Shaping a minibinder for SdhE

The starting design is a helical minibinder of 90 residues, and its target is the FAD assembly factor SdhE from Reyranella sp. All structures and binding outcomes here are computed predictions, with nothing measured in the lab.

Target sequence: MSADTDLETRRKRLLYRSTYRGNKENDILLGQFARAHLGEFGAAELDQYERLLAVGDNDIYDWVSGKVEVPADQDSPVVRKLLAFRVRF

Starting design: MSEEEKFREELERIFAYLRLLIYFHVYDEAKEKGLKGKERREYIEKRFKELYEKALKQQGIDPGMKVEDLSDEQKEKIYKFDFDKFLEKQ

The binder lays its first helix across the target. In the middle, binder Leu20 nestles among target Glu25, Ile28, Tyr61 and Val87, with binder Tyr17, Tyr23, Phe24 and Tyr27 covering the surface on either side. Salt bridges join binder Arg19 to target Glu25 and binder Asp28 to target Arg86. The second helix meets the target loop that carries Gly66, Lys67 and Glu69. Each variant below mutates the running best, which at first is this starting design.

1. What does R40K do in the binder's second helix? Result: predicted affinity falls. Binder Arg40 hydrogen bonds to the backbone of target Gly66 and forms a salt bridge with target Glu69, whereas lysine finds no lasting partner. Both are positively charged, so the difference probably lies in arginine's reach and its branched, hydrogen-bonding tip.

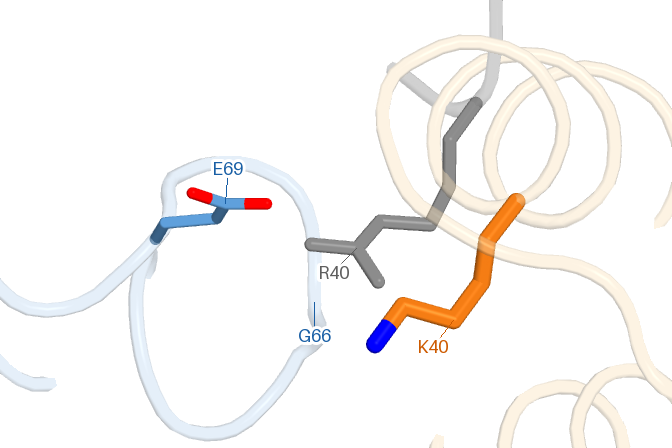
R40K beside target Gly66 and Glu69, with the old side chain in gray, the new one in orange and target residues in blue. Only one of the repeated predictions is pictured each time, with dashes for its possible hydrogen bonds; the text goes by what most predictions agree on, which may be fewer bonds.

2. How do E9Q, L20R, Y23F and E45G fare together? Result: the variant underperforms badly in silico. It has no reliable placement on the target, so its contacts cannot be read. L20R is a plausible culprit, since it pushes a long, charged side chain toward target Ile28, Tyr61 and Val87, but the other mutations may contribute.

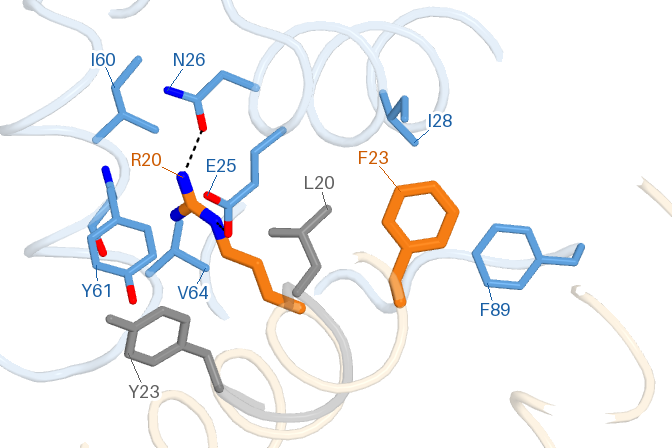
L20R and Y23F with target residues including Glu25, Ile28, Tyr61 and Val64.

3. What if two side chains are shortened, with L20V and E45D? Result: the variant is predicted to bind more weakly. Binder Asp45 forms a salt bridge with target Lys67, but binder Val20 no longer reaches target Ile28, and binder Arg13 loses that contact too. Looser central packing may outweigh the new charge pair. The starting design remains the running best.

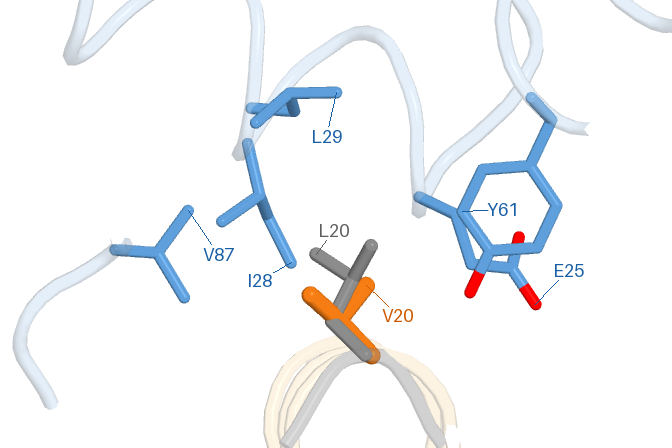
L20V among target Glu25, Ile28, Leu29, Tyr61 and Val87.

4. What comes of Y23H, in the first helix? Result: predicted affinity rises, and this variant becomes the running best. Binder Tyr23 rests against target Tyr61, Ser65 and Lys67. Histidine gives up the lysine contact, keeps the other two and adds a hydrogen bond to target Tyr61. A compact ring with polar nitrogens seems well suited to this partly polar surface.

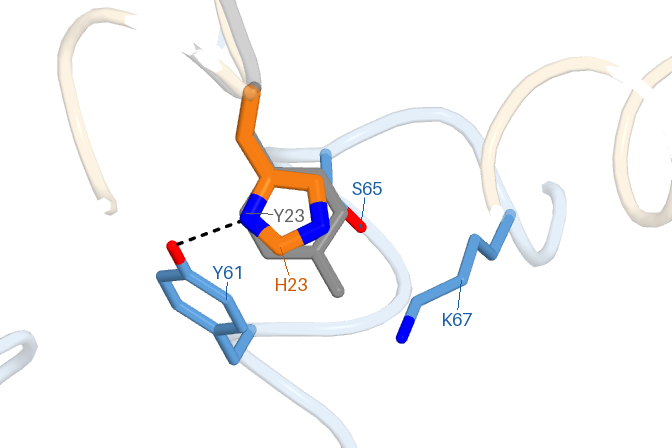
Y23H next to target Tyr61, Ser65 and Lys67.

5. How does the combination of Y27F, E53K, Q58E and Q59M perform? Result: it outperforms the running best in silico, and all four mutations carry forward. Binder Phe27 lies against target Ser65 and Gly66 just as tyrosine does, minus the hydroxyl. The other three positions, in the second helix, make no persistent target contact before or after. Binder Glu45 regains a contact with target Lys67, but the interface offers no clear explanation.

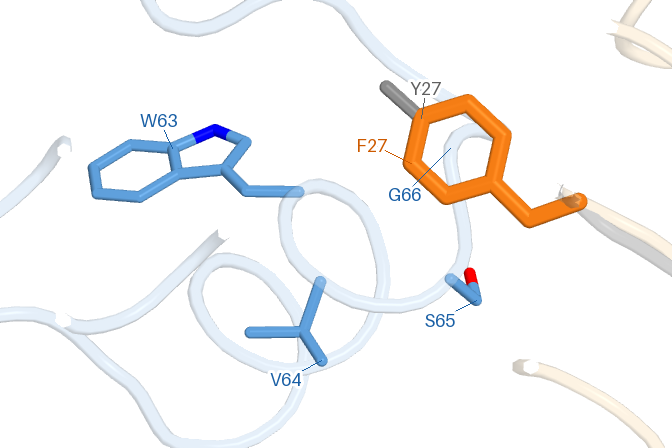
Y27F alongside target Trp63, Val64, Ser65 and Gly66.

6. What happens with two new phenylalanines, I14F and H23F? Result: the predicted effect is strongly negative. Binder Phe23 still touches target Tyr61 and Ser65 but cannot make histidine's hydrogen bond. Binder Phe14 loses isoleucine's contact with target Phe89, and binder Leu20 parts from target Tyr61. New contacts appear elsewhere, suggesting that the larger rings shift the helix, though either mutation could be responsible.

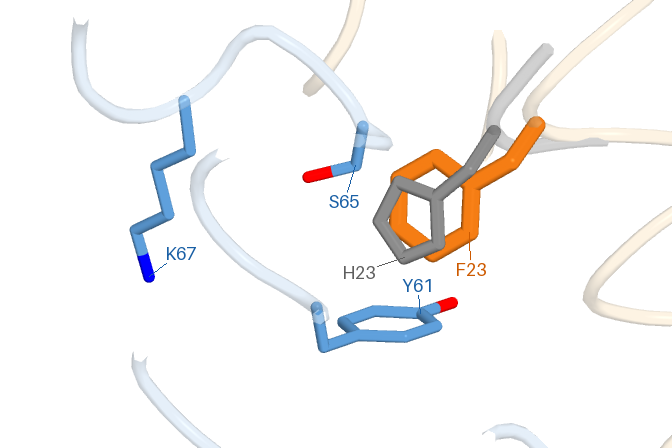
H23F with target Tyr61, Ser65 and Lys67.

7. What about R13W and H24F's reverse, F24H, both on the first helix? Result: the variant is predicted to bind more tightly and takes over as the running best. Where binder Arg13 only grazes target Ile28, tryptophan spreads across target Lys24, Asp27 and Ile28. Binder His24 drops phenylalanine's contact with target Val64, stays against target Arg86 and hydrogen bonds to the backbone of target Val87. Binder Glu12 also gains a salt bridge with target Lys24. Both the broader packing and the new polar contacts may help.

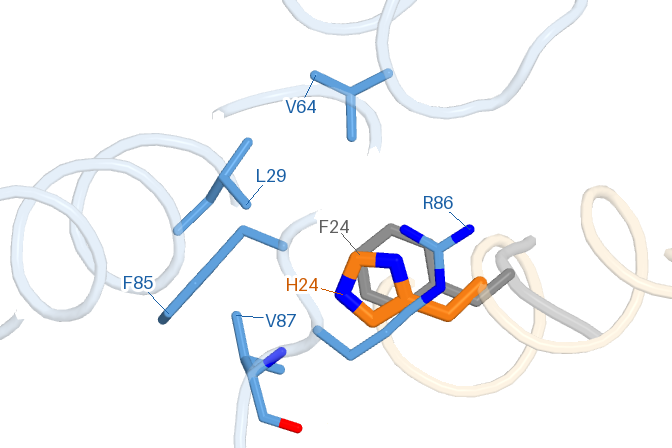
F24H among target Leu29, Val64, Phe85, Arg86 and Val87.

8. What is the effect of F83M, in the fourth helix? Result: predicted affinity is essentially unchanged, and the running best keeps Phe83. Either side chain leans on target Phe89, which suggests that a flexible hydrophobic chain serves here as well as a ring.

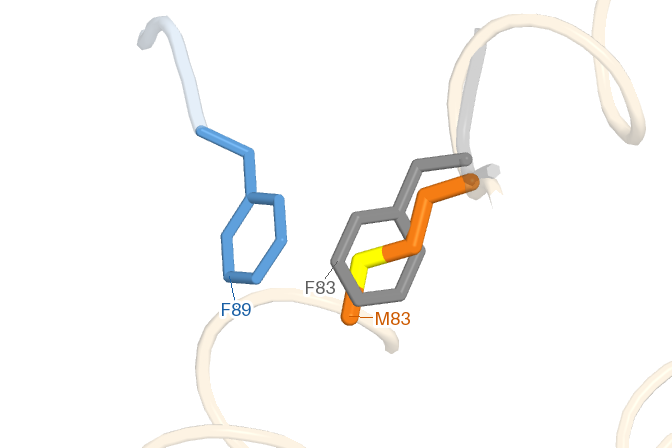
F83M beside target Phe89.

9. How does the interface respond to F27R? Result: the variant underperforms in silico. Binder Phe27 covers target Val64, Ser65 and Gly66. Arginine adds hydrogen bonds to the backbone of target Val64 and Leu83, but brings its positive charge close to target Arg86, while binder His24 loses its hold on target Arg86 and Val87. Repulsion and a disturbed neighbor probably cost more than the new bonds return.

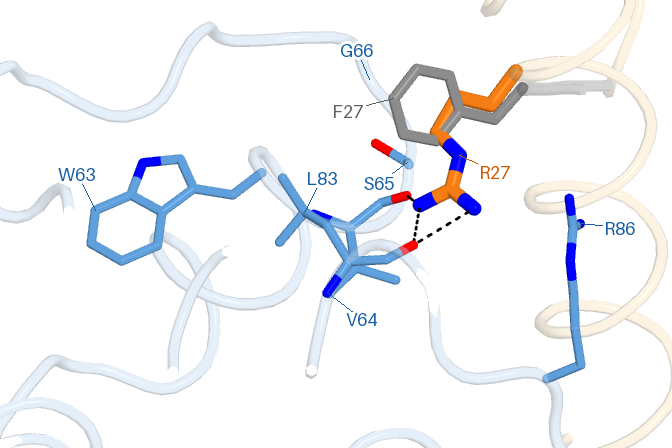
F27R with target residues including Val64, Gly66, Leu83 and Arg86.

10. What do R19L, H24Y, R41A and F83V do as a set? Result: the predicted effect is negative. Binder Leu19 touches target Glu25 without arginine's salt bridge, although its backbone gains a hydrogen bond to target Tyr61. Binder Tyr24 meets target Val87 without histidine's hydrogen bond, and binder Val83 falls short of target Phe89. Binder Ala41 still contacts target Lys67. Any of the losses could matter.

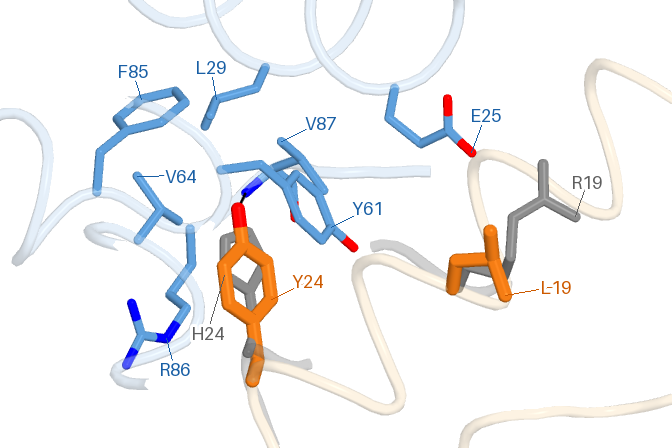
H24Y and R19L with target residues including Glu25, Tyr61, Arg86 and Val87.

11. What if H24F and F27Y restore two starting residues? Result: predicted affinity falls. Binder Tyr27 touches the same target residues as phenylalanine. Binder Phe24 sits against target Val64, Arg86 and Val87, but the hydrogen bond to the target backbone is gone. That bond may be worth more than extra packing, though the added hydroxyl at binder position 27 could also count.

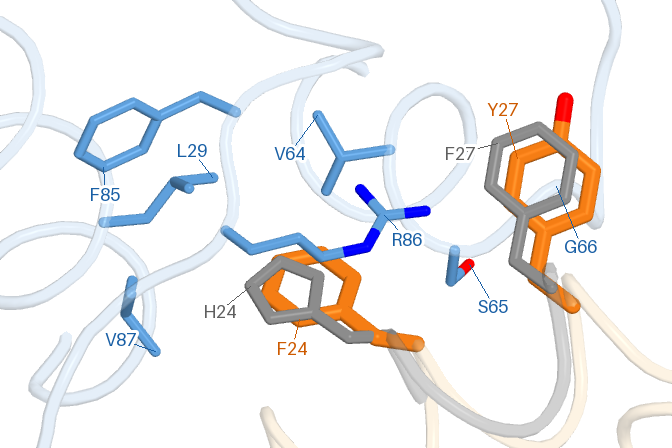
F27Y and H24F with target residues including Val64, Gly66, Arg86 and Val87.

12. Where does E9M, early in the first helix, lead? Result: the predicted effect is about neutral, and the mutation is not kept. Binder Glu9 has a salt bridge with target Lys24, while methionine makes no lasting contact. The bridge looks dispensable, perhaps because binder Glu12 pairs with the same lysine.

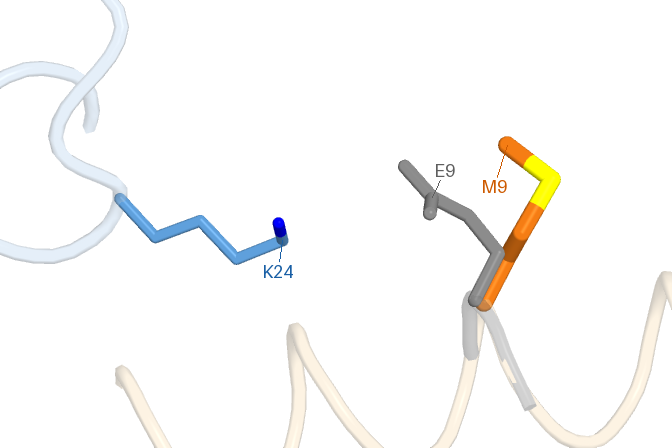
E9M near target Lys24.

13. How do F27M and R40D play out? Result: the variant is predicted to bind far more weakly. Binder Met27 keeps target Val64 and Ser65 but loses target Gly66, and binder Asp40 lacks arginine's hydrogen bond to that glycine's backbone. Binder Ile44 also leaves target Lys67. Together the mutations appear to release this target loop, and aspartate may be unwelcome near target Glu69.

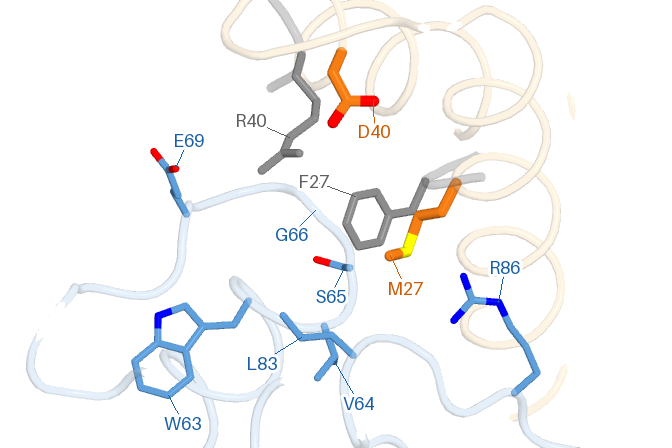
F27M and R40D with target residues including Val64, Ser65, Gly66 and Glu69.

14. What does L20N do in the middle of the first helix? Result: predicted affinity falls steeply. Binder Leu20 is surrounded by target Ile28, Leu29, Tyr61 and Val87, and with asparagine no dependable bound arrangement emerges. The two side chains are fairly close in size, so the likely problem is burying a polar amide among hydrophobic neighbors.

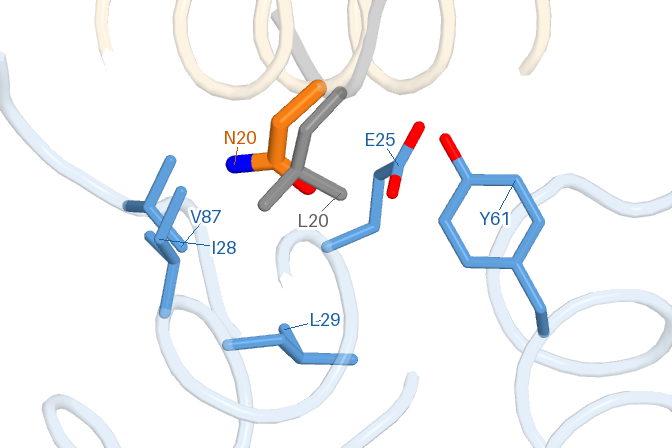
L20N, overlaid on the running best's pose, among target Ile28, Leu29, Tyr61 and Val87.

15. And G37A, in a binder loop? Result: the variant roughly ties in silico, so the running best retains Gly37. Glycine and alanine both merely brush target Glu69. Binder Arg40 picks up some packing against target Gly66, but the added methyl group seems to matter little at this edge of the interface.

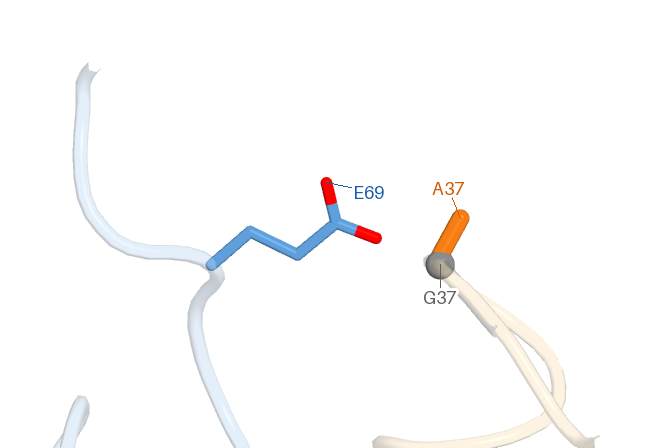
G37A near target Glu69.

16. What follows from E9I, H24E, D28G and R40K together? Result: the predicted effect is large and negative, and the binder's position becomes uncertain. The replaced residues make polar contacts with target Lys24, Val87, Arg86 and Gly66, respectively. R40K is unfavorable alone in variant 1, and glycine may loosen the first helix, but each mutation's share is unknown.

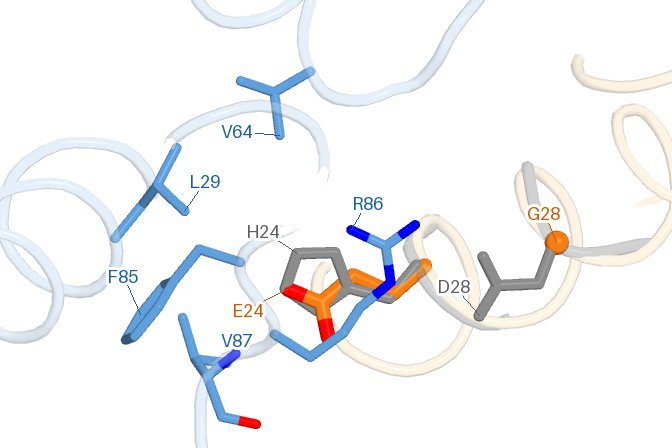
H24E and D28G, overlaid on the running best's pose, near target Phe85, Arg86 and Val87.

17. How does a pair of tyrosines, H23Y and F27Y, compare? Result: the variant is predicted to bind more weakly. Binder Tyr23 reaches target Lys67 but gives up the hydrogen bond to target Tyr61, reversing the trade in variant 4. Binder Tyr27 touches only target Gly66, and binder Arg40 loses its bond to that residue. The bulkier pair may sit less snugly along the target loop.

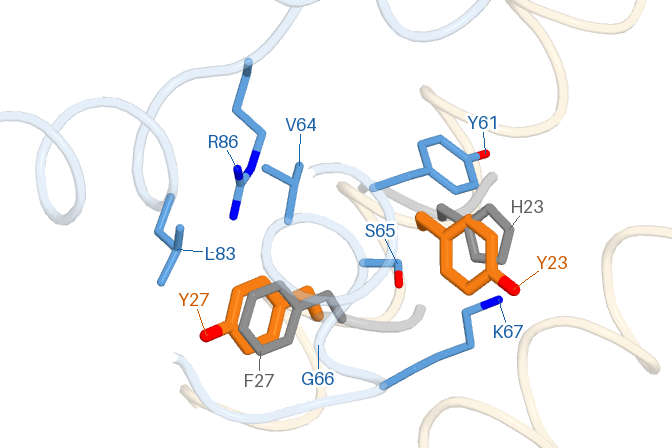
F27Y and H23Y with target residues including Tyr61, Ser65, Gly66 and Lys67.

18. What is the outcome of R19P, D28S, K36F and E45R? Result: the variant underperforms by a wide margin in silico, with no trustworthy complex to inspect. It removes the binder side chains that form salt bridges with target Glu25 and Arg86, and proline probably distorts the main binding helix. Binder Lys36 and Glu45 have only glancing target contacts, making them less obvious suspects.

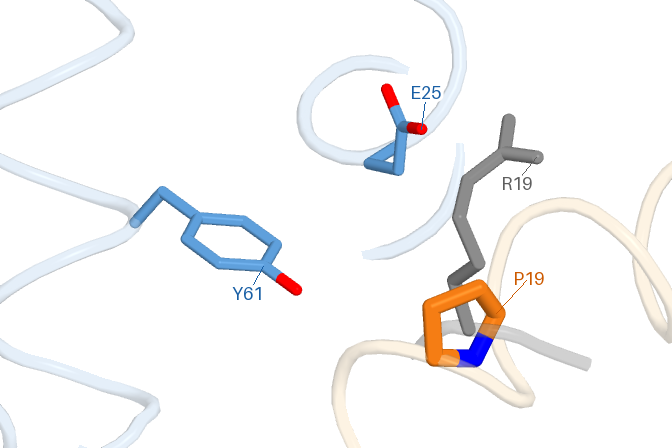
R19P beside target Glu25 and Tyr61.

19. What does H24Q change? Result: predicted affinity holds about level, and His24 stays in the running best. Like histidine, glutamine lies against target Arg86 and hydrogen bonds to the backbone of target Val87, and it adds a bond to the backbone of target Phe85. This suggests that the position can do without a ring if the side chain still bonds to the target backbone.

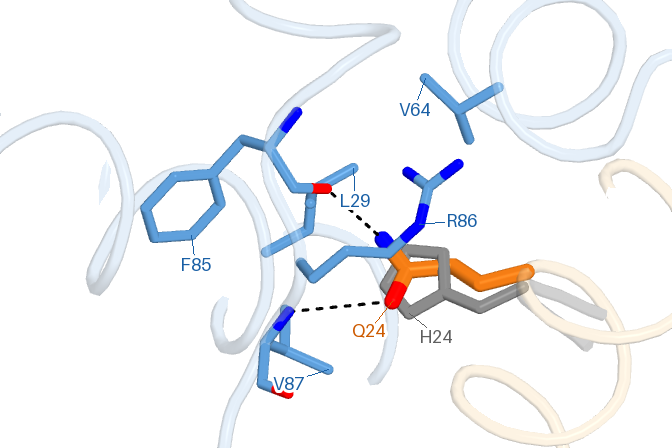
H24Q among target Leu29, Val64, Phe85, Arg86 and Val87.

The best design overall is variant 7, which carries R13W, Y23H, F24H, Y27F, E53K, Q58E and Q59M. It is predicted to bind far more tightly than the starting design, and its interface is modelled with confidence.

Final design: MSEEEKFREELEWIFAYLRLLIHHHVFDEAKEKGLKGKERREYIEKRFKELYKKALKEMGIDPGMKVEDLSDEQKEKIYKFDFDKFLEKQ

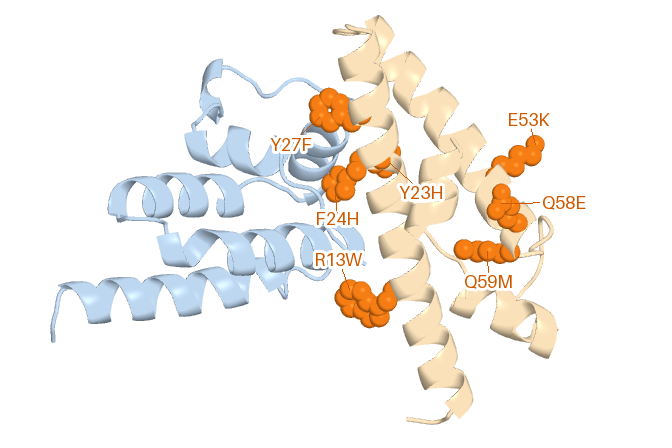
The final complex, with the target in pale blue, the binder in pale orange and side chains that differ from the start as orange spheres.

For this target, the predictions favor a helix with a hydrophobic center and well-placed polar groups around it. Binder position 20 does best with leucine, filling the patch formed by target Ile28, Leu29, Tyr61 and Val87. At binder position 23, they favor histidine, bonded to target Tyr61. At position 24, histidine or glutamine can engage the target backbone at Val87. Binder Trp13 and Phe27 supply broad packing on either flank, although each arrives alongside other mutations.

Further out, the predictions favor arginine at binder position 40, reaching the backbone of target Gly66. The best design also keeps binder Tyr17 against target Ile28 and Phe89, and the salt bridges from binder Arg19 and Asp28 to target Glu25 and Arg86, though none of these is tested alone. There is some freedom at the binder's edges, where Met9, Ala37 and Met83 are each tolerated.

The predictions argue against a polar residue at binder position 20, lysine at 40, and arginine at 27, close to target Arg86. Less directly, the combined variants caution against shrinking binder Leu20, placing phenylalanine or tyrosine at 24, and putting proline or glycine into the main binding helix.